Interviewer: The target is an acyl carrier protein from a Streptomyces: MTAQTAIDELIGRFARNSGRGTAPTEFADSEALVADLGFDSLDLVEFLAQIEEAWGFTIPDEDFTLDTFATVGAVRTYINARI

The starting antibody Fv has a heavy chain (HC) and a light chain (LC), each numbered sequentially: VH: DVQLQESGPSLVKPSQTLSLTCSVTGDSITLNSGSWIRKFPGNRLEYMGYVYYNGFTLYNPSLKSRISITRDTSKNQYYLDLNSVTTEDTATYYCANSRLDYWGQGTLVTVSA VL: DIVLTQSPATLSVTPGNSVSLSCRASQSIGEFLHWYQQKSHESPRLLIKFASERISGIPSRFSGSGSGTDFTLSINSVETEDFGMYFCQQNKDFPLTFGGGTKLEIK

Where does it sit?

Designer: It covers the target's D40 loop and the following helix, where hydrophobic L42 and V45 lie among acidic D40, D43 and E46. All structures and outcomes here are computed predictions, not measurements.

Interviewer: The first trial is HC R99S + LC N91D. What happens?

Designer: Predicted binding is greatly reduced. In the parent, HC R99 in CDR-H3 forms salt bridges with target D40, D43 and E46, while LC N91 in CDR-L3 hydrogen-bonds to D40 and S41. The variant has no reliable pose, but removing a positive charge and adding a negative one plausibly suits this acidic patch poorly.

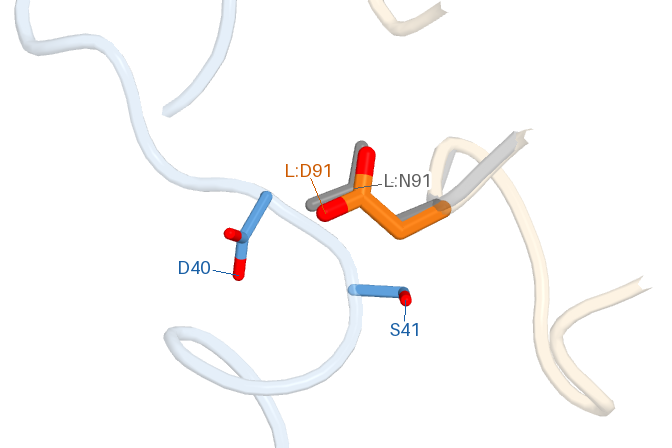
LC N91D, overlaid on the parent's pose near target D40 and S41, with the old side chain gray, the new orange and the target blue. Here and below, any dashes link polar atoms that lie close in one sampled model; the text follows the consensus of the predictions, so the two can differ.

Interviewer: What about HC Y50H + HC L58I + LC F32Y?

Designer: The predicted effect is strongly negative. In the parent's CDR-H2, Y50 rests against target L42, V45 and E46, and L58 against V45. F32 in CDR-L1 lies on target F39 and D40. The variant's placement is uncertain, and I cannot single out a cause.

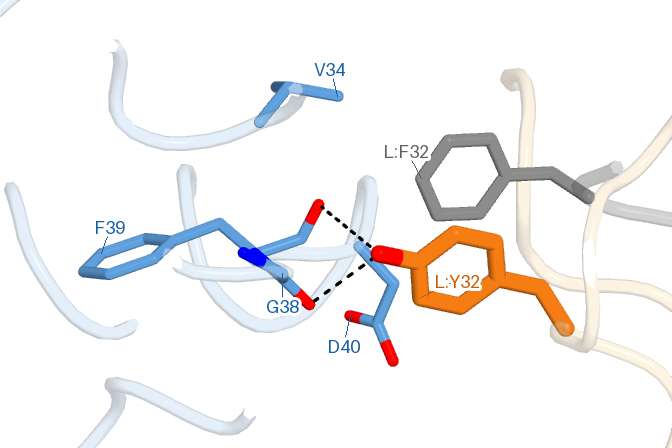
LC F32Y beside target V34, G38, F39 and D40.

Interviewer: And HC Y52H + LC L96M?

Designer: Predicted binding is sharply reduced, with no dependable pose. The parent's HC Y52 lies along target E46, A49 and Q50, hydrogen-bonding to Q50, and LC L96 meets L42. A smaller ring or a more flexible chain might loosen that fit.

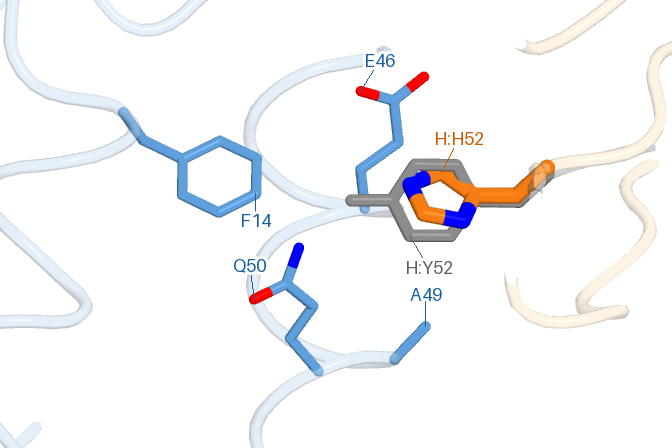
HC Y52H, overlaid on the parent's pose near target E46, A49 and Q50.

Interviewer: How does HC Y52V + HC N54R fare?

Designer: Its predicted effect is negative. Valine lacks tyrosine's ring and hydroxyl, while arginine replaces an asparagine that only grazes target A49 and E53. Losing the tyrosine may matter, though the pose is too uncertain to tell.

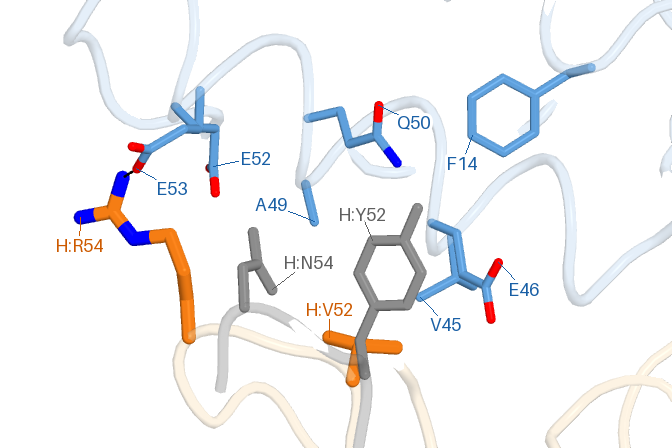
HC Y52V + HC N54R near target E46, A49, Q50 and E53.

Interviewer: What does HC S98A + LC N91D do?

Designer: Predicted binding is much reduced, again without a trustworthy pose. The parent's HC S98 only brushes target L42 and E46. Both variants with LC N91D fare badly, suggesting repulsion from target D40, although neither isolates it.

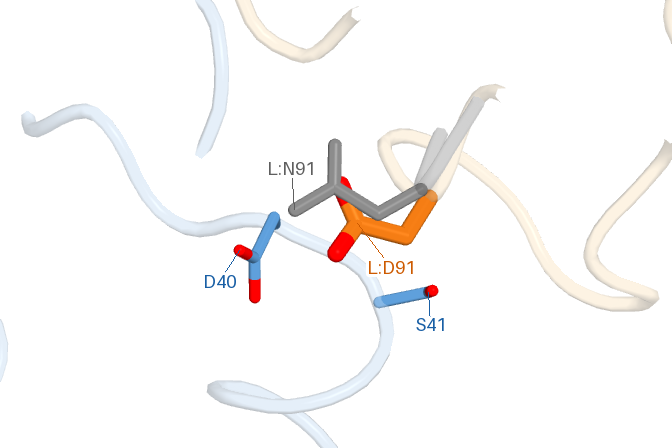
LC N91D beside target D40 and S41.

Interviewer: And LC N91S alone?

Designer: Predicted binding is improved, and this becomes the parent. Serine keeps asparagine's hydrogen bonds to target D40 and S41, so a smaller neutral side chain may simply fit more comfortably. Target E46 gains a hydrogen bond from HC S98 but loses its contacts with HC Y50 and R99.

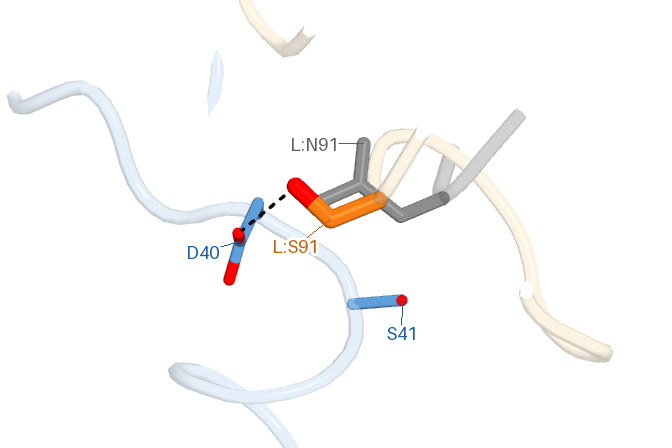
LC N91S beside target D40 and S41.

Interviewer: What comes of HC F56R + LC G30Y?

Designer: The predicted effect is positive, and both are carried forward. HC F56 lay against target V45 and F64. Arginine retains F64, forms salt bridges with E52 and D61, and hydrogen-bonds to the I59 backbone. In CDR-L1, tyrosine settles on target V34 and A35, where glycine made no lasting contact. Either could supply the gain, which comes despite HC Y50 leaving L42 and HC Y52 leaving Q50.

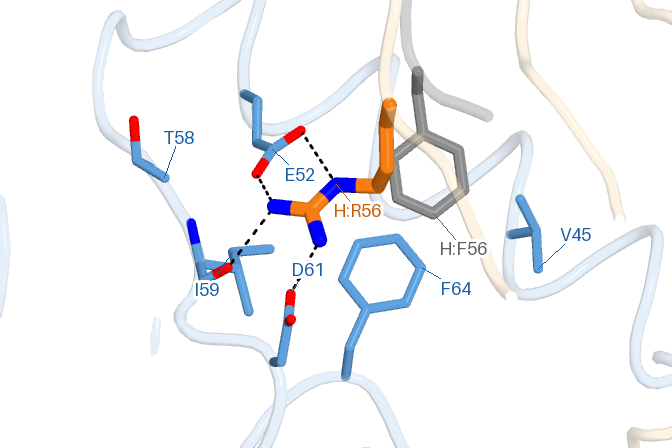
HC F56R among target V45, E52, I59, D61 and F64.

Interviewer: How about HC N54D + LC F32W?

Designer: Predicted binding is reduced. Tryptophan keeps phenylalanine's contacts with target G38, F39 and D40, adding a hydrogen bond to the G38 backbone. However, aspartate puts a negative charge near target E52, and HC Y53 loses its hydrogen bond to E53. Repulsion is plausible, but the bulkier ring could also contribute.

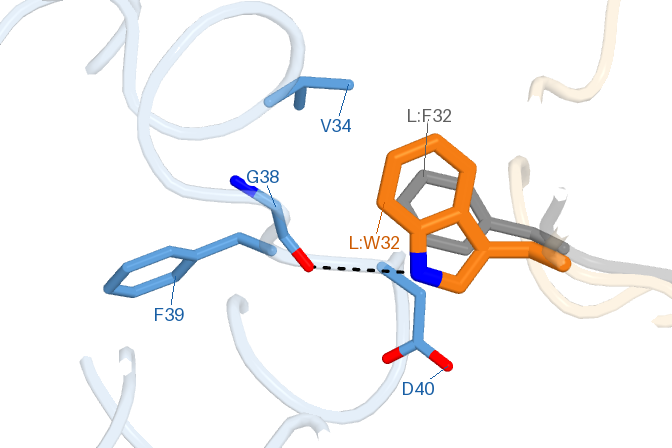
LC F32W beside target G38, F39 and D40.

Interviewer: What happens with HC R56W?

Designer: Predicted binding is essentially unchanged, so arginine stays. Tryptophan gives up the salt bridges and backbone hydrogen bond, instead nestling against target V45, L48, A49, E52 and F64. Broad packing apparently substitutes for charge pairing here.

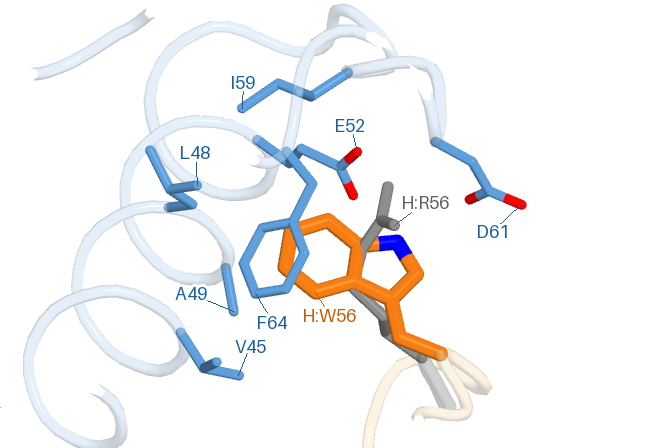
HC R56W among target V45, L48, A49, E52, D61 and F64.

Interviewer: And HC L100F + LC S91T?

Designer: The predicted effect is neutral, and neither is kept. Threonine preserves serine's hydrogen bonds and reaches target L42, while LC K92 loses a backbone hydrogen bond to S41. In CDR-H3, phenylalanine just skims L42, where leucine had no persistent contact.

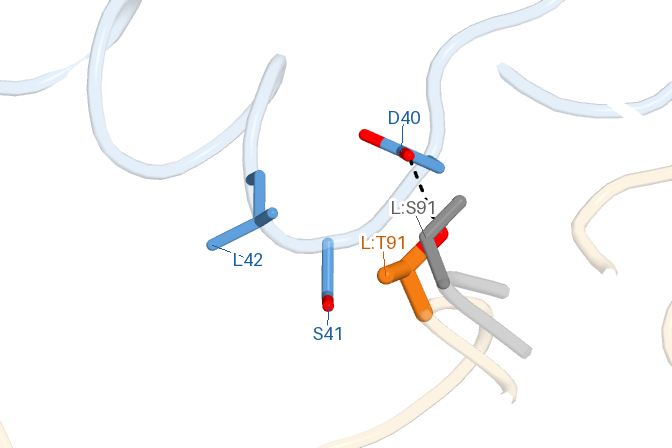
LC S91T beside target D40, S41 and L42.

Interviewer: What about LC E31Q + LC S91T?

Designer: The parent stays, as predicted binding is about the same. Threonine again adds L42 contact while LC K92 loses its bond to S41. LC E31 is only marginally near target R16 and N17, and glutamine makes no stable contact, so this position seems peripheral.

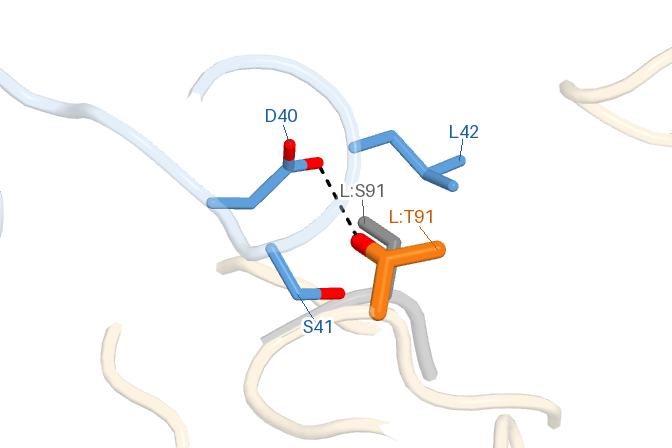
LC S91T with target D40, S41 and L42.

Interviewer: What does LC F32N do?

Designer: Predicted binding is effectively unchanged, and phenylalanine remains. Asparagine keeps contact with target D40 but gives up G38 and F39, while LC K92 now meets V34. The ring appears dispensable in this parent.

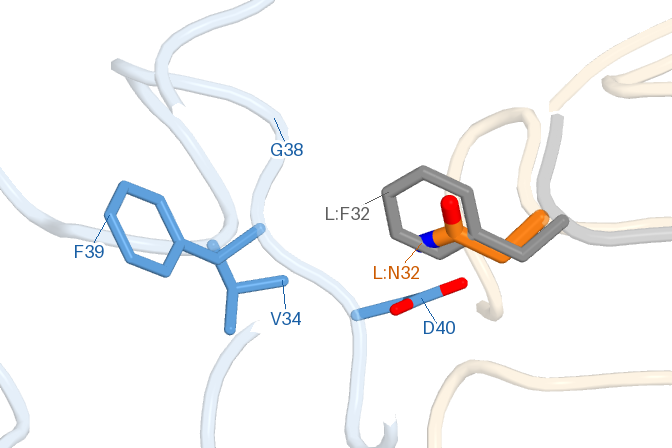
LC F32N near target V34, G38, F39 and D40.

Interviewer: How does HC L58W + LC S91T + LC K92L fare?

Designer: Predicted binding is improved, making this the parent. Threonine adds its L42 contact, but tryptophan loses leucine's hold on target V45, and LC L92 only grazes V34 and S41, without lysine's backbone hydrogen bond. Meanwhile HC Y52 gains V45, and HC Y53 moves its hydrogen bond from E53 to E46. The benefit may be indirect, and no single replacement can take the credit.

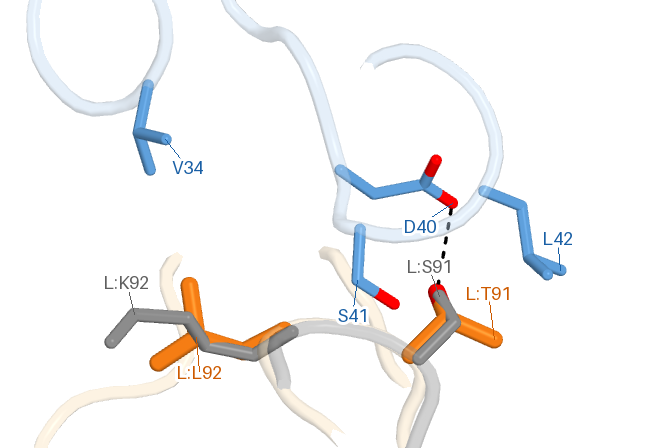
LC S91T + LC K92L near target V34, D40, S41 and L42.

Interviewer: And HC L100F alone?

Designer: Its predicted effect is neutral, so it is not kept. Leucine has no lasting target contact, and the larger ring only brushes L42, probably too lightly to matter.

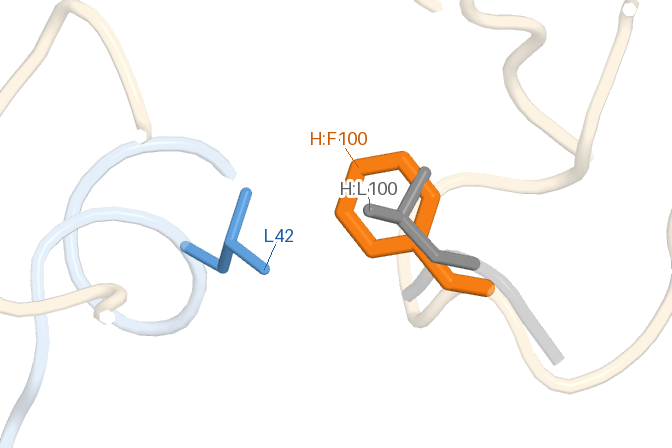
HC L100F near target L42.

Interviewer: What comes of LC Y30D + LC F32Y?

Designer: Predicted binding is greatly reduced. Aspartate loses LC Y30's packing on target V34 and A35 and brings negative charge toward an acidic protein. LC Y32 keeps phenylalanine's contacts and adds a hydrogen bond to the V34 backbone. Losing Y30 is a plausible cause, but both variants containing F32Y fare badly, so it remains suspect too.

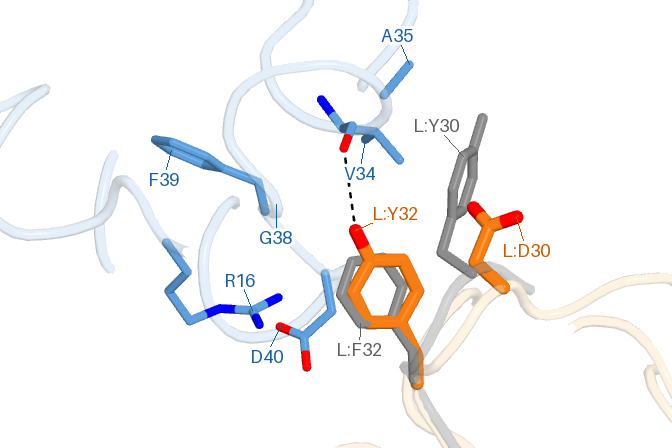
LC Y30D + LC F32Y near target V34, A35, G38, F39 and D40.

Interviewer: Which design is best overall?

Designer: The one from trial 13, with a confidently modelled interface and predicted binding greatly improved over the start. It carries HC F56R + HC L58W + LC G30Y + LC N91T + LC K92L: VH: DVQLQESGPSLVKPSQTLSLTCSVTGDSITLNSGSWIRKFPGNRLEYMGYVYYNGRTWYNPSLKSRISITRDTSKNQYYLDLNSVTTEDTATYYCANSRLDYWGQGTLVTVSA VL: DIVLTQSPATLSVTPGNSVSLSCRASQSIYEFLHWYQQKSHESPRLLIKFASERISGIPSRFSGSGSGTDFTLSINSVETEDFGMYFCQQTLDFPLTFGGGTKLEIK

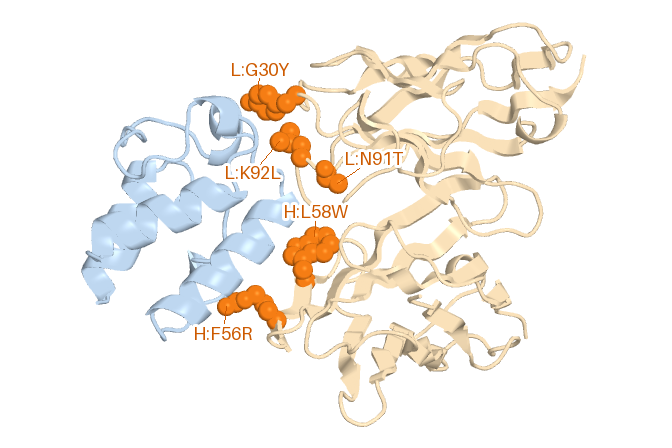
The final complex, with the target pale blue, the binder pale orange and side chains differing from the start as orange spheres.

Interviewer: So what does this target want from a binder?

Designer: The predictions favor positive or neutral polar groups facing its acids, with hydrophobic cover between them. HC R99 pairs with target D40 and D43, and a small hydroxyl-bearing residue, serine or threonine, suits LC 91 beside D40 and S41. HC Y50, Y52 and Y53, with LC F94 and L96, cover the helix from L42 to A49, although their individual contributions are untested. At the edges, HC 56 accepts arginine for target E52 and D61 or tryptophan for the nearby hydrophobic surface, and the favored designs place LC Y30 over V34 and A35.

The predictions discourage adding negative charge: every variant introducing aspartate, at LC 30, LC 91 or HC 54, fares worse, though always alongside another replacement. The same caveat applies to losing HC R99 or Y52, and to enlarging LC F32, where even an added hydrogen bond accompanies reduced predicted binding.